User: The target is a polysaccharide deacetylase family protein from the Bacteroidota/Chlorobiota group, possibly a single domain of it: MAIVFTGDEFADGGGHIIKTLEKHHLKASFFLTGNFYAKPAFRKLILKLKAGNHYLGAHSDKHLLYCDWTKRDSLLVTEKTFQNDLLANYKKMSALGIGKNAAKYFLPPYEWYNDTIASWTSKNSLTLINFSPGTRTAADYTTPSMKGYKTSEEIFDSILKLEAGSTSGLNGFIMLLHLGTDPARKDKFYFQLDNLLNFLREKGYEPVKINELLD

The starting design is a 71-residue minibinder: SQEFLDLFSGGNMSVEDMILLLEVIIEMYEKKVAESGKQEYKDMLSAIIKIKKFAEENPELTLDIMRKFLQ

Predicted complex (target, then binder):
């Protein structure tokens, strides 16, 4: 299984996540927008991730919504806009010494795409990936004012329920978390990372980098 | 080591970003020395500190070396 972190606007979990992964002798995967890669305040964190031998990948340049939320077949971007945004993301990565050949996996913004987006990704010599369904970990960005708000306890319980209820458990599972979240969320799920990694080890899972899972 | 050199290859890093990366690596080796005290970590830490000092004192030469030998 693999743990992947996405990042765009916020990076508040970065130091804690790195320290926790080091404690457990684990590597993870980080899919970051061009907005994130270009932000001077995040530069040292990105270089720590690089020097720690974590996987660093693309999450679009501007965190674009590719498809309508209610009509997934309805594109909100042109192929030219998609390609230019993707190229800008990789240009910013290259300025930090992250080449496209080392970063061939692409995680779409909002984790939302259709077959056309997947085709355009492949035409750019990238492999589109997404998180595995069945847990609530992708809701770790939610704030108490949101209709869909999930506490860290609810998110953790969703992991336990899936693992216990699935014949395959978490084998081959791609678990998505957010690297940072809006300050209005006080209940940061990344504070449960130590507990999560202990649980995974106890159940016999060893999280690996996304390229080690999929190559 | 090749793993160390690989951190500086494959991109268009500025000297400022290279110095920041060297600072990050120094911090990592300081921790390894504090945790284990292994002579190999002490020797690597000493070497990286000298490389950083050279880069700070000779930014244009450092950039020329990187572009000629690590592309």

Where does it sit on the target?

Reply: It covers a helical stretch from target Arg43 to Gly52, rich in positive charge around the nonpolar Leu47 and Ala51, and a neighbouring patch from Ser94 to Gly99. The binder's second helix lays Leu20, Leu21, Val24 and Met28 along that stretch, while its Asp17, Glu27 and Lys31 form salt bridges with target Arg43, Lys44 and Glu22, respectively. Binder Leu7, Asn12 and Met13 add contacts from the first helix and the following loop. All structures and binding effects here are computed rather than measured, so they may be mistaken.

User: What does Asn12Asp do in the first trial?

Reply: The design is predicted to bind better. Binder Asn12 makes a backbone-to-backbone hydrogen bond with target Ser94. Aspartate keeps it and adds hydrogen bonding to the same serine, involving both backbone and side chain. That, or the negative charge near a basic surface, may explain the gain. Asp12 is carried forward.

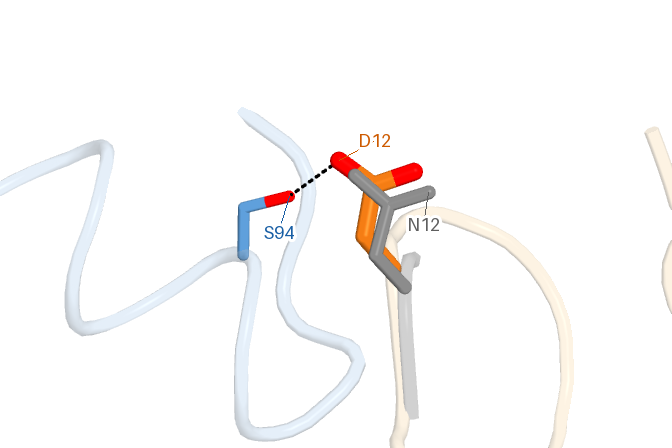
Asn12Asp beside target Ser94, with the old side chain in gray, the new one in orange and the target in blue. Throughout, dashed lines are the polar contacts of just the one model drawn; only those that persist from model to model count as bonds in the text.

User: What about Leu21Val?

Reply: This variant is predicted to bind far worse than the best design so far. Binder Leu21 rests against target Leu47, whereas with valine the binder cannot be placed reliably. A shorter, beta-branched side chain probably falls short of Leu47 and suits the helix less well. Leucine stays.

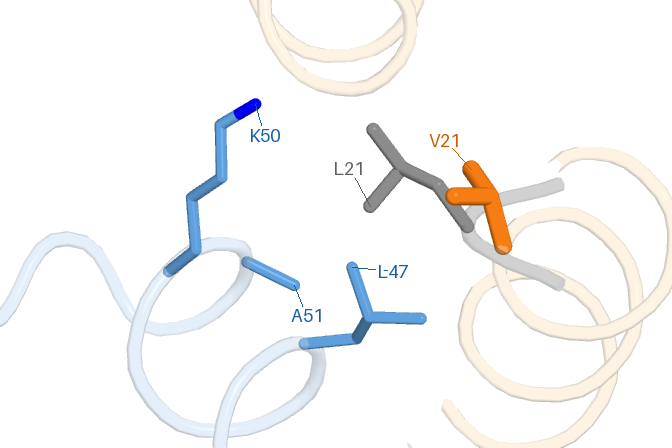
Leu21Val with target Leu47, Lys50 and Ala51.

User: How does Asp64Glu fare?

Reply: Predicted binding is about the same. Position 64 lies in the binder's fourth helix, where neither acid has a lasting contact with the target. The mutation is not kept.

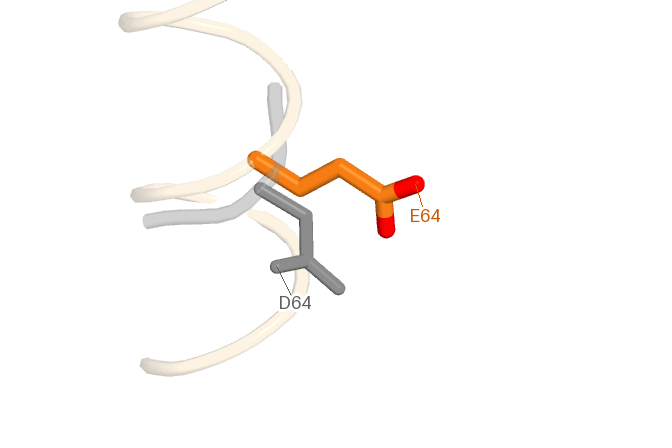
Asp64Glu, with no target residue close enough to draw.

User: And Asp12Glu?

Reply: It is predicted to bind about as well, so Asp12 remains. Glutamate retains the backbone hydrogen bonding with target Ser94 but loses aspartate's side-chain bond. That bond therefore seems dispensable, and the earlier gain may come from what the acids share: their charge or the added backbone bonding.

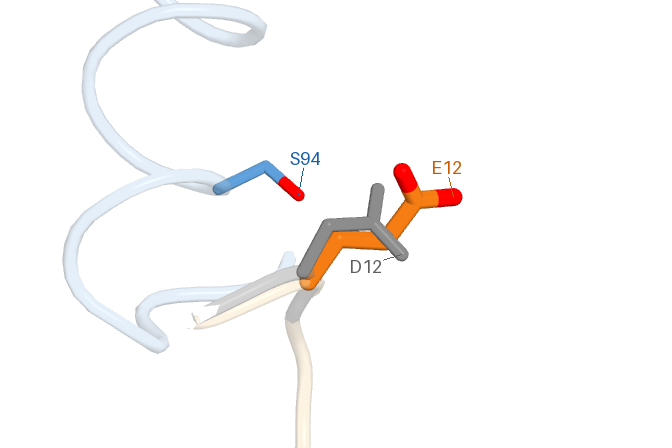
Asp12Glu next to target Ser94.

User: What happens with Leu7Gln?

Reply: The mutant is predicted to bind worse. Leu7, in the binder's first helix, lies against target Lys50 and Ala51 and has a backbone hydrogen bond to Lys50. With glutamine the binding arrangement is uncertain. A polar amide is probably a poor cover for alanine's methyl group and lysine's hydrocarbon stem, and Leu7 is retained.

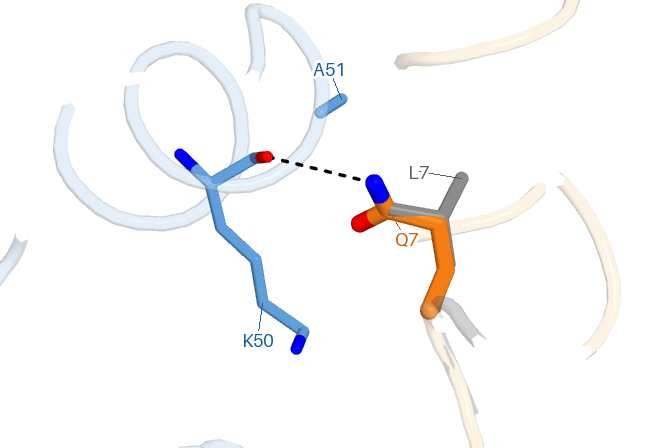
Leu7Gln with target Lys50 and Ala51.

User: What does the pair Leu21Ala/Met28Tyr do?

Reply: With both mutations, the design is predicted to bind far worse, and neither is kept. Binder Leu21 and Met28 touch target Leu47 and Ala51, respectively, but the variant has no dependable placement. Shortening residue 21 could suffice, given the valine result, so the effect of Tyr28 is unknown.

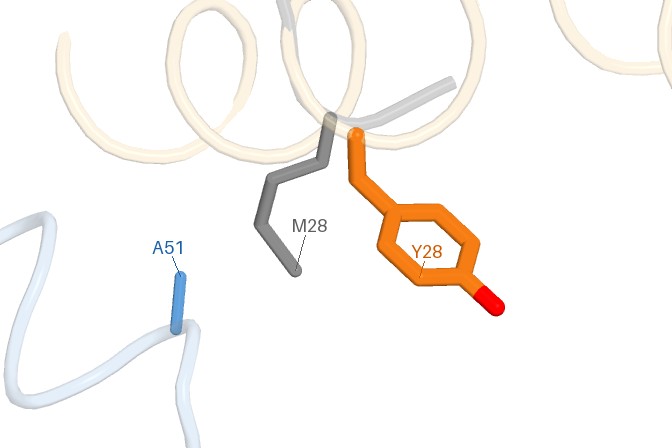
Met28Tyr near target Ala51, with the variant laid onto the earlier design's pose.

User: And Asp12Met/Leu21Val?

Reply: This pair is also predicted to bind far worse and is dropped. No clear complex emerges to show what becomes of the contacts with target Ser94 and Leu47. Leu21Val alone produces a large predicted loss, so the trial says little about methionine in the binder's loop.

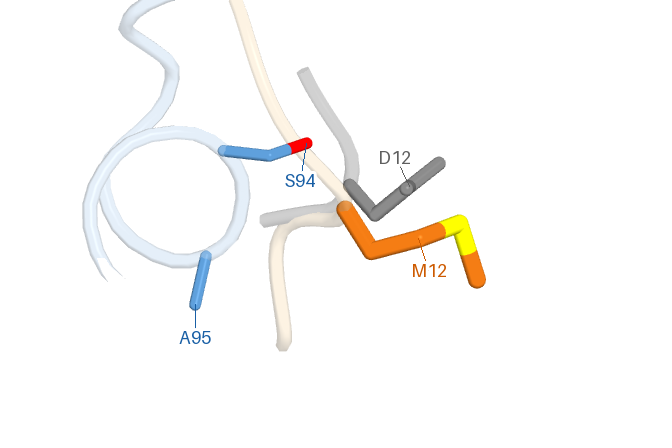
Asp12Met near target Ser94 and Ala95, overlaid on the earlier design's pose.

User: How about Gly10Asn/Ser14Ile?

Reply: The result is predicted to bind worse. In the binder's loop, Gly10 shares a backbone hydrogen bond with target Gly99, and Ser14 only grazes target Ala95. The variant's position on the target is unresolved. Glycine may permit a turn that asparagine strains, but the two mutations cannot be separated, and both are discarded.

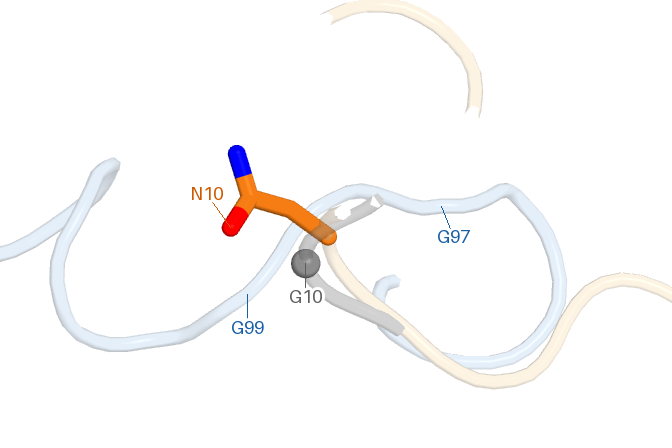
Gly10Asn with target Gly97 and Gly99.

User: What comes of Ser14Phe/Leu20Tyr?

Reply: It is predicted to bind far worse. Binder Ser14 has only that glancing contact with target Ala95, while Leu20 nestles among target Arg43, Lys44 and Leu47. The new contacts cannot be read with confidence. Tyrosine may be too bulky for that space, though the phenylalanine could also contribute. Neither goes forward.

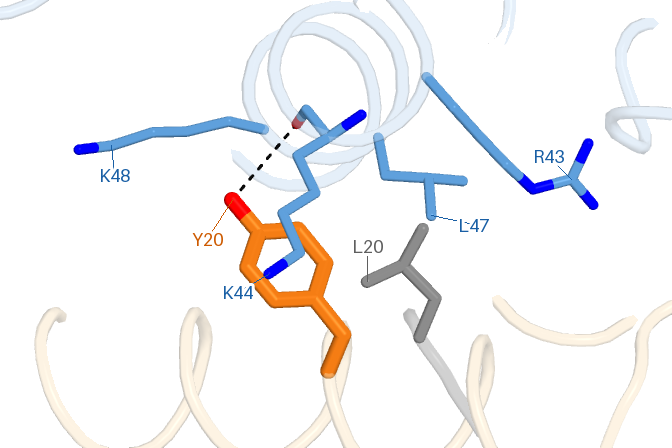
Leu20Tyr among target Arg43, Lys44, Leu47 and Lys48.

User: What about Met13Asp/Glu27Thr?

Reply: This design is predicted to bind far worse and is set aside. Binder Met13 leans on target Leu96 and Gly97, and binder Glu27 pairs with target Lys44. The variant settles into no reliable pose. Putting a charge on a nonpolar patch and removing a salt bridge are both plausible causes, and the trial isolates neither.

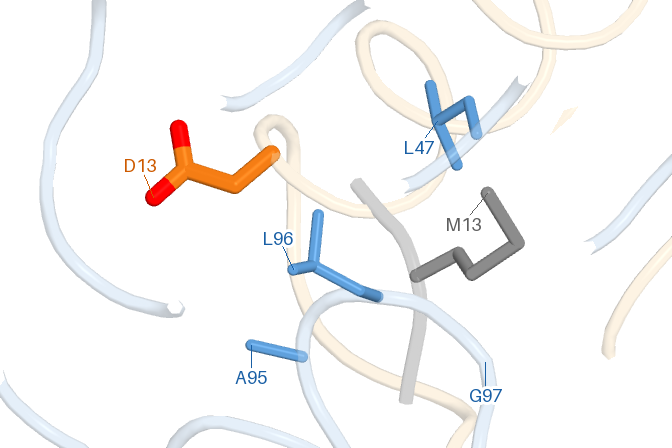
Met13Asp with target Leu47, Ala95, Leu96 and Gly97, superimposed on the earlier design's pose.

User: What does Leu20Trp do by itself?

Reply: With tryptophan, the design is predicted to bind far worse. Leucine's fit against target Arg43, Lys44 and Leu47 gives way to an ill-defined complex. This time position 20 is the only change, which suggests there is too little room for a large, rigid ring. Leu20 stays.

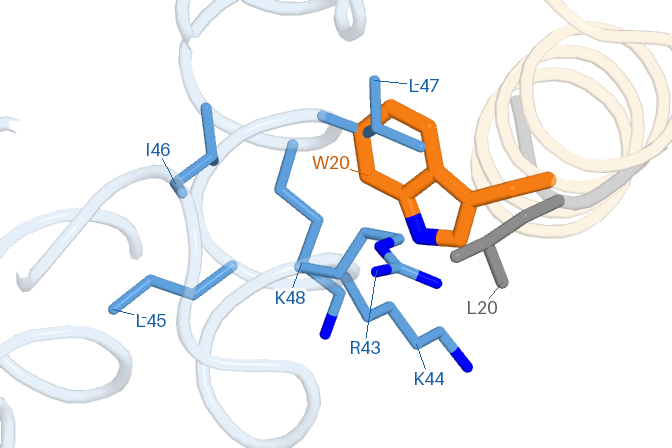
Leu20Trp laid onto the earlier design's pose, with target Arg43 through Lys48.

User: And Val24Tyr?

Reply: That mutant is predicted to bind worse. Val24, a turn further along the binder's second helix, sits against target Lys44, Leu47 and Lys48. Tyrosine leaves the docking uncertain, perhaps because its ring holds the helices apart. Valine is kept.

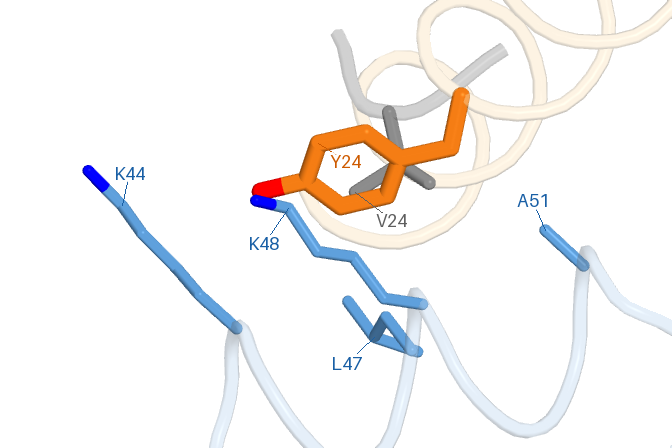
Val24Tyr with target Lys44, Leu47, Lys48 and Ala51.

User: How does Leu20Asp compare?

Reply: It is predicted to bind worse than the best design so far and is not adopted. An acid might seem a match for target Arg43 and Lys44, but no trustworthy pose supports such a pairing. Leucine probably serves to cover their hydrocarbon stems and target Leu47, which a short, charged side chain does poorly.

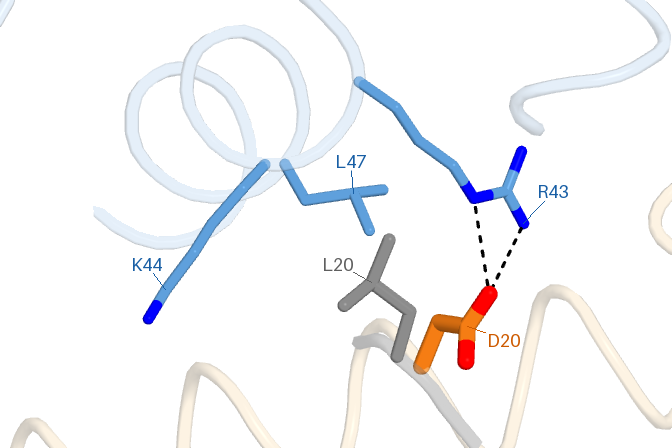
Leu20Asp with target Arg43, Lys44 and Leu47.

User: What happens with Asp17Ile?

Reply: The design is predicted to bind far better. In the binder's second helix, Asp17 forms a salt bridge with target Arg43; isoleucine instead presses against target Arg43, Leu47 and Leu96. Burying this nonpolar surface is probably worth more than a salt bridge that competes with water. The gain comes despite losses elsewhere: binder Gly10 gives up its hydrogen bond with target Gly99, binder Met13 its contact with target Leu96, and binder Leu20 its contact with target Lys44. Ile17 joins Asp12 in the best design so far.

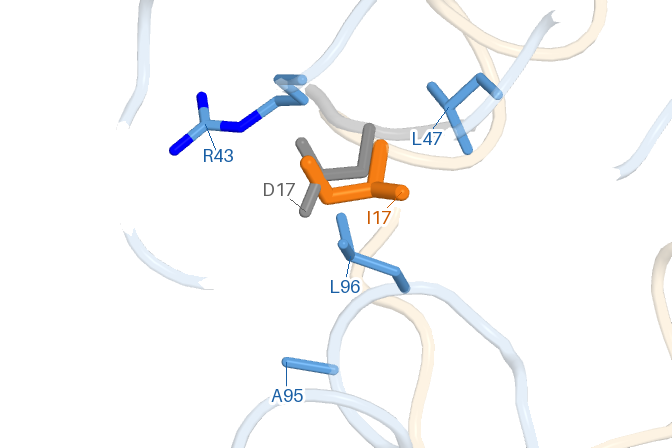
Asp17Ile with target Arg43, Leu47, Ala95 and Leu96.

User: What about Glu60Tyr?

Reply: Predicted binding is essentially unchanged. Neither residue at this binder loop position engages the target steadily. Binder Met13 regains its contact with target Leu96, without evident benefit, and Glu60 stays.

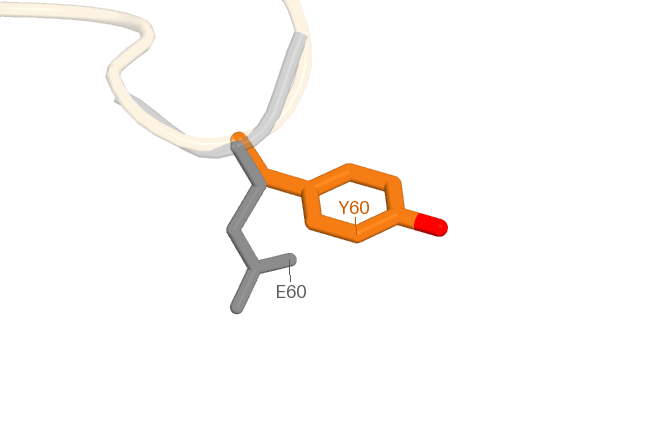
Glu60Tyr, with no target residue near enough to show.

User: And Ile49Lys?

Reply: The variant is predicted to bind much the same. Position 49, in the binder's third helix, makes no persistent target contact as either isoleucine or lysine, which may be why the added charge matters little. It is not carried forward.

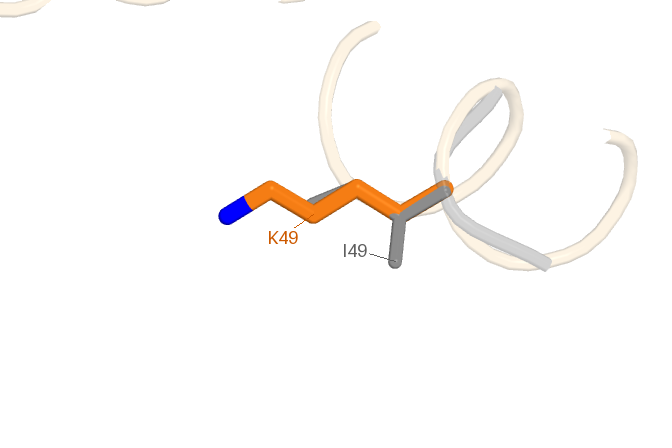
Ile49Lys, with no target residue within drawing range.

User: How does Ala34Lys/Pro59Gly fare?

Reply: It is predicted to bind better, and both mutations are kept. Neither position 34, in the binder's second helix, nor position 59, in a loop, holds a steady target contact before or after. Binder Met13 again reaches target Leu96, but that also happens with Glu60Tyr without a gain. The contacts do not explain this result, and neither mutation can take the credit alone.

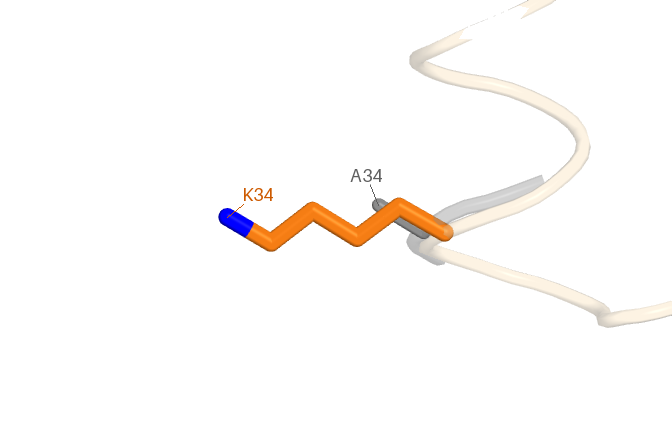
Ala34Lys, with no target residue close enough to appear.

User: Which design is best overall?

Reply: The one carrying Asn12Asp/Asp17Ile/Ala34Lys/Pro59Gly, which is predicted to bind far better than the start and has a confidently modelled interface.

Its sequence is: SQEFLDLFSGGDMSVEIMILLLEVIIEMYEKKVKESGKQEYKDMLSAIIKIKKFAEENGELTLDIMRKFLQ

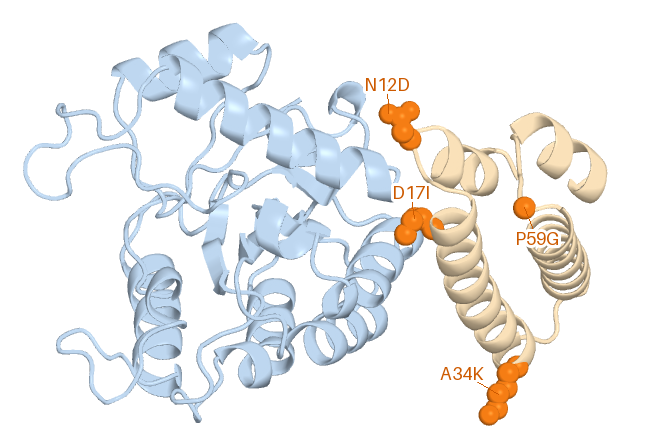
The whole final complex, with the target in pale blue, the binder in pale orange and the side chains that differ from the start as orange spheres.

User: What does this target want from a binder?

Reply: The predictions favor a helix of well-fitted aliphatic side chains centred on target Leu47. Binder Leu20, Leu21 and Val24 surround that leucine and lie against the nearby arginine and lysines. In the final design, binder Ile17 spans target Arg43 and Leu96, where a nonpolar residue is preferred to the original acid. Binder Leu7 and Met28 cover target Ala51, and binder Met13 covers target Leu96 and Gly97.

Around this core, the predictions favor an acid at binder position 12, hydrogen bonded to target Ser94. Binder Glu27 and Lys31 keep their salt bridges to target Lys44 and Glu22, though no trial isolates their value.

The predictions argue against large aromatic rings at binder positions 20 and 24, a shorter side chain at 21, a polar one at 7 and an acid at 20. Although the site is rich in positive charge, its centre appears to want nonpolar side chains of matching size, with charged partners kept to the rim.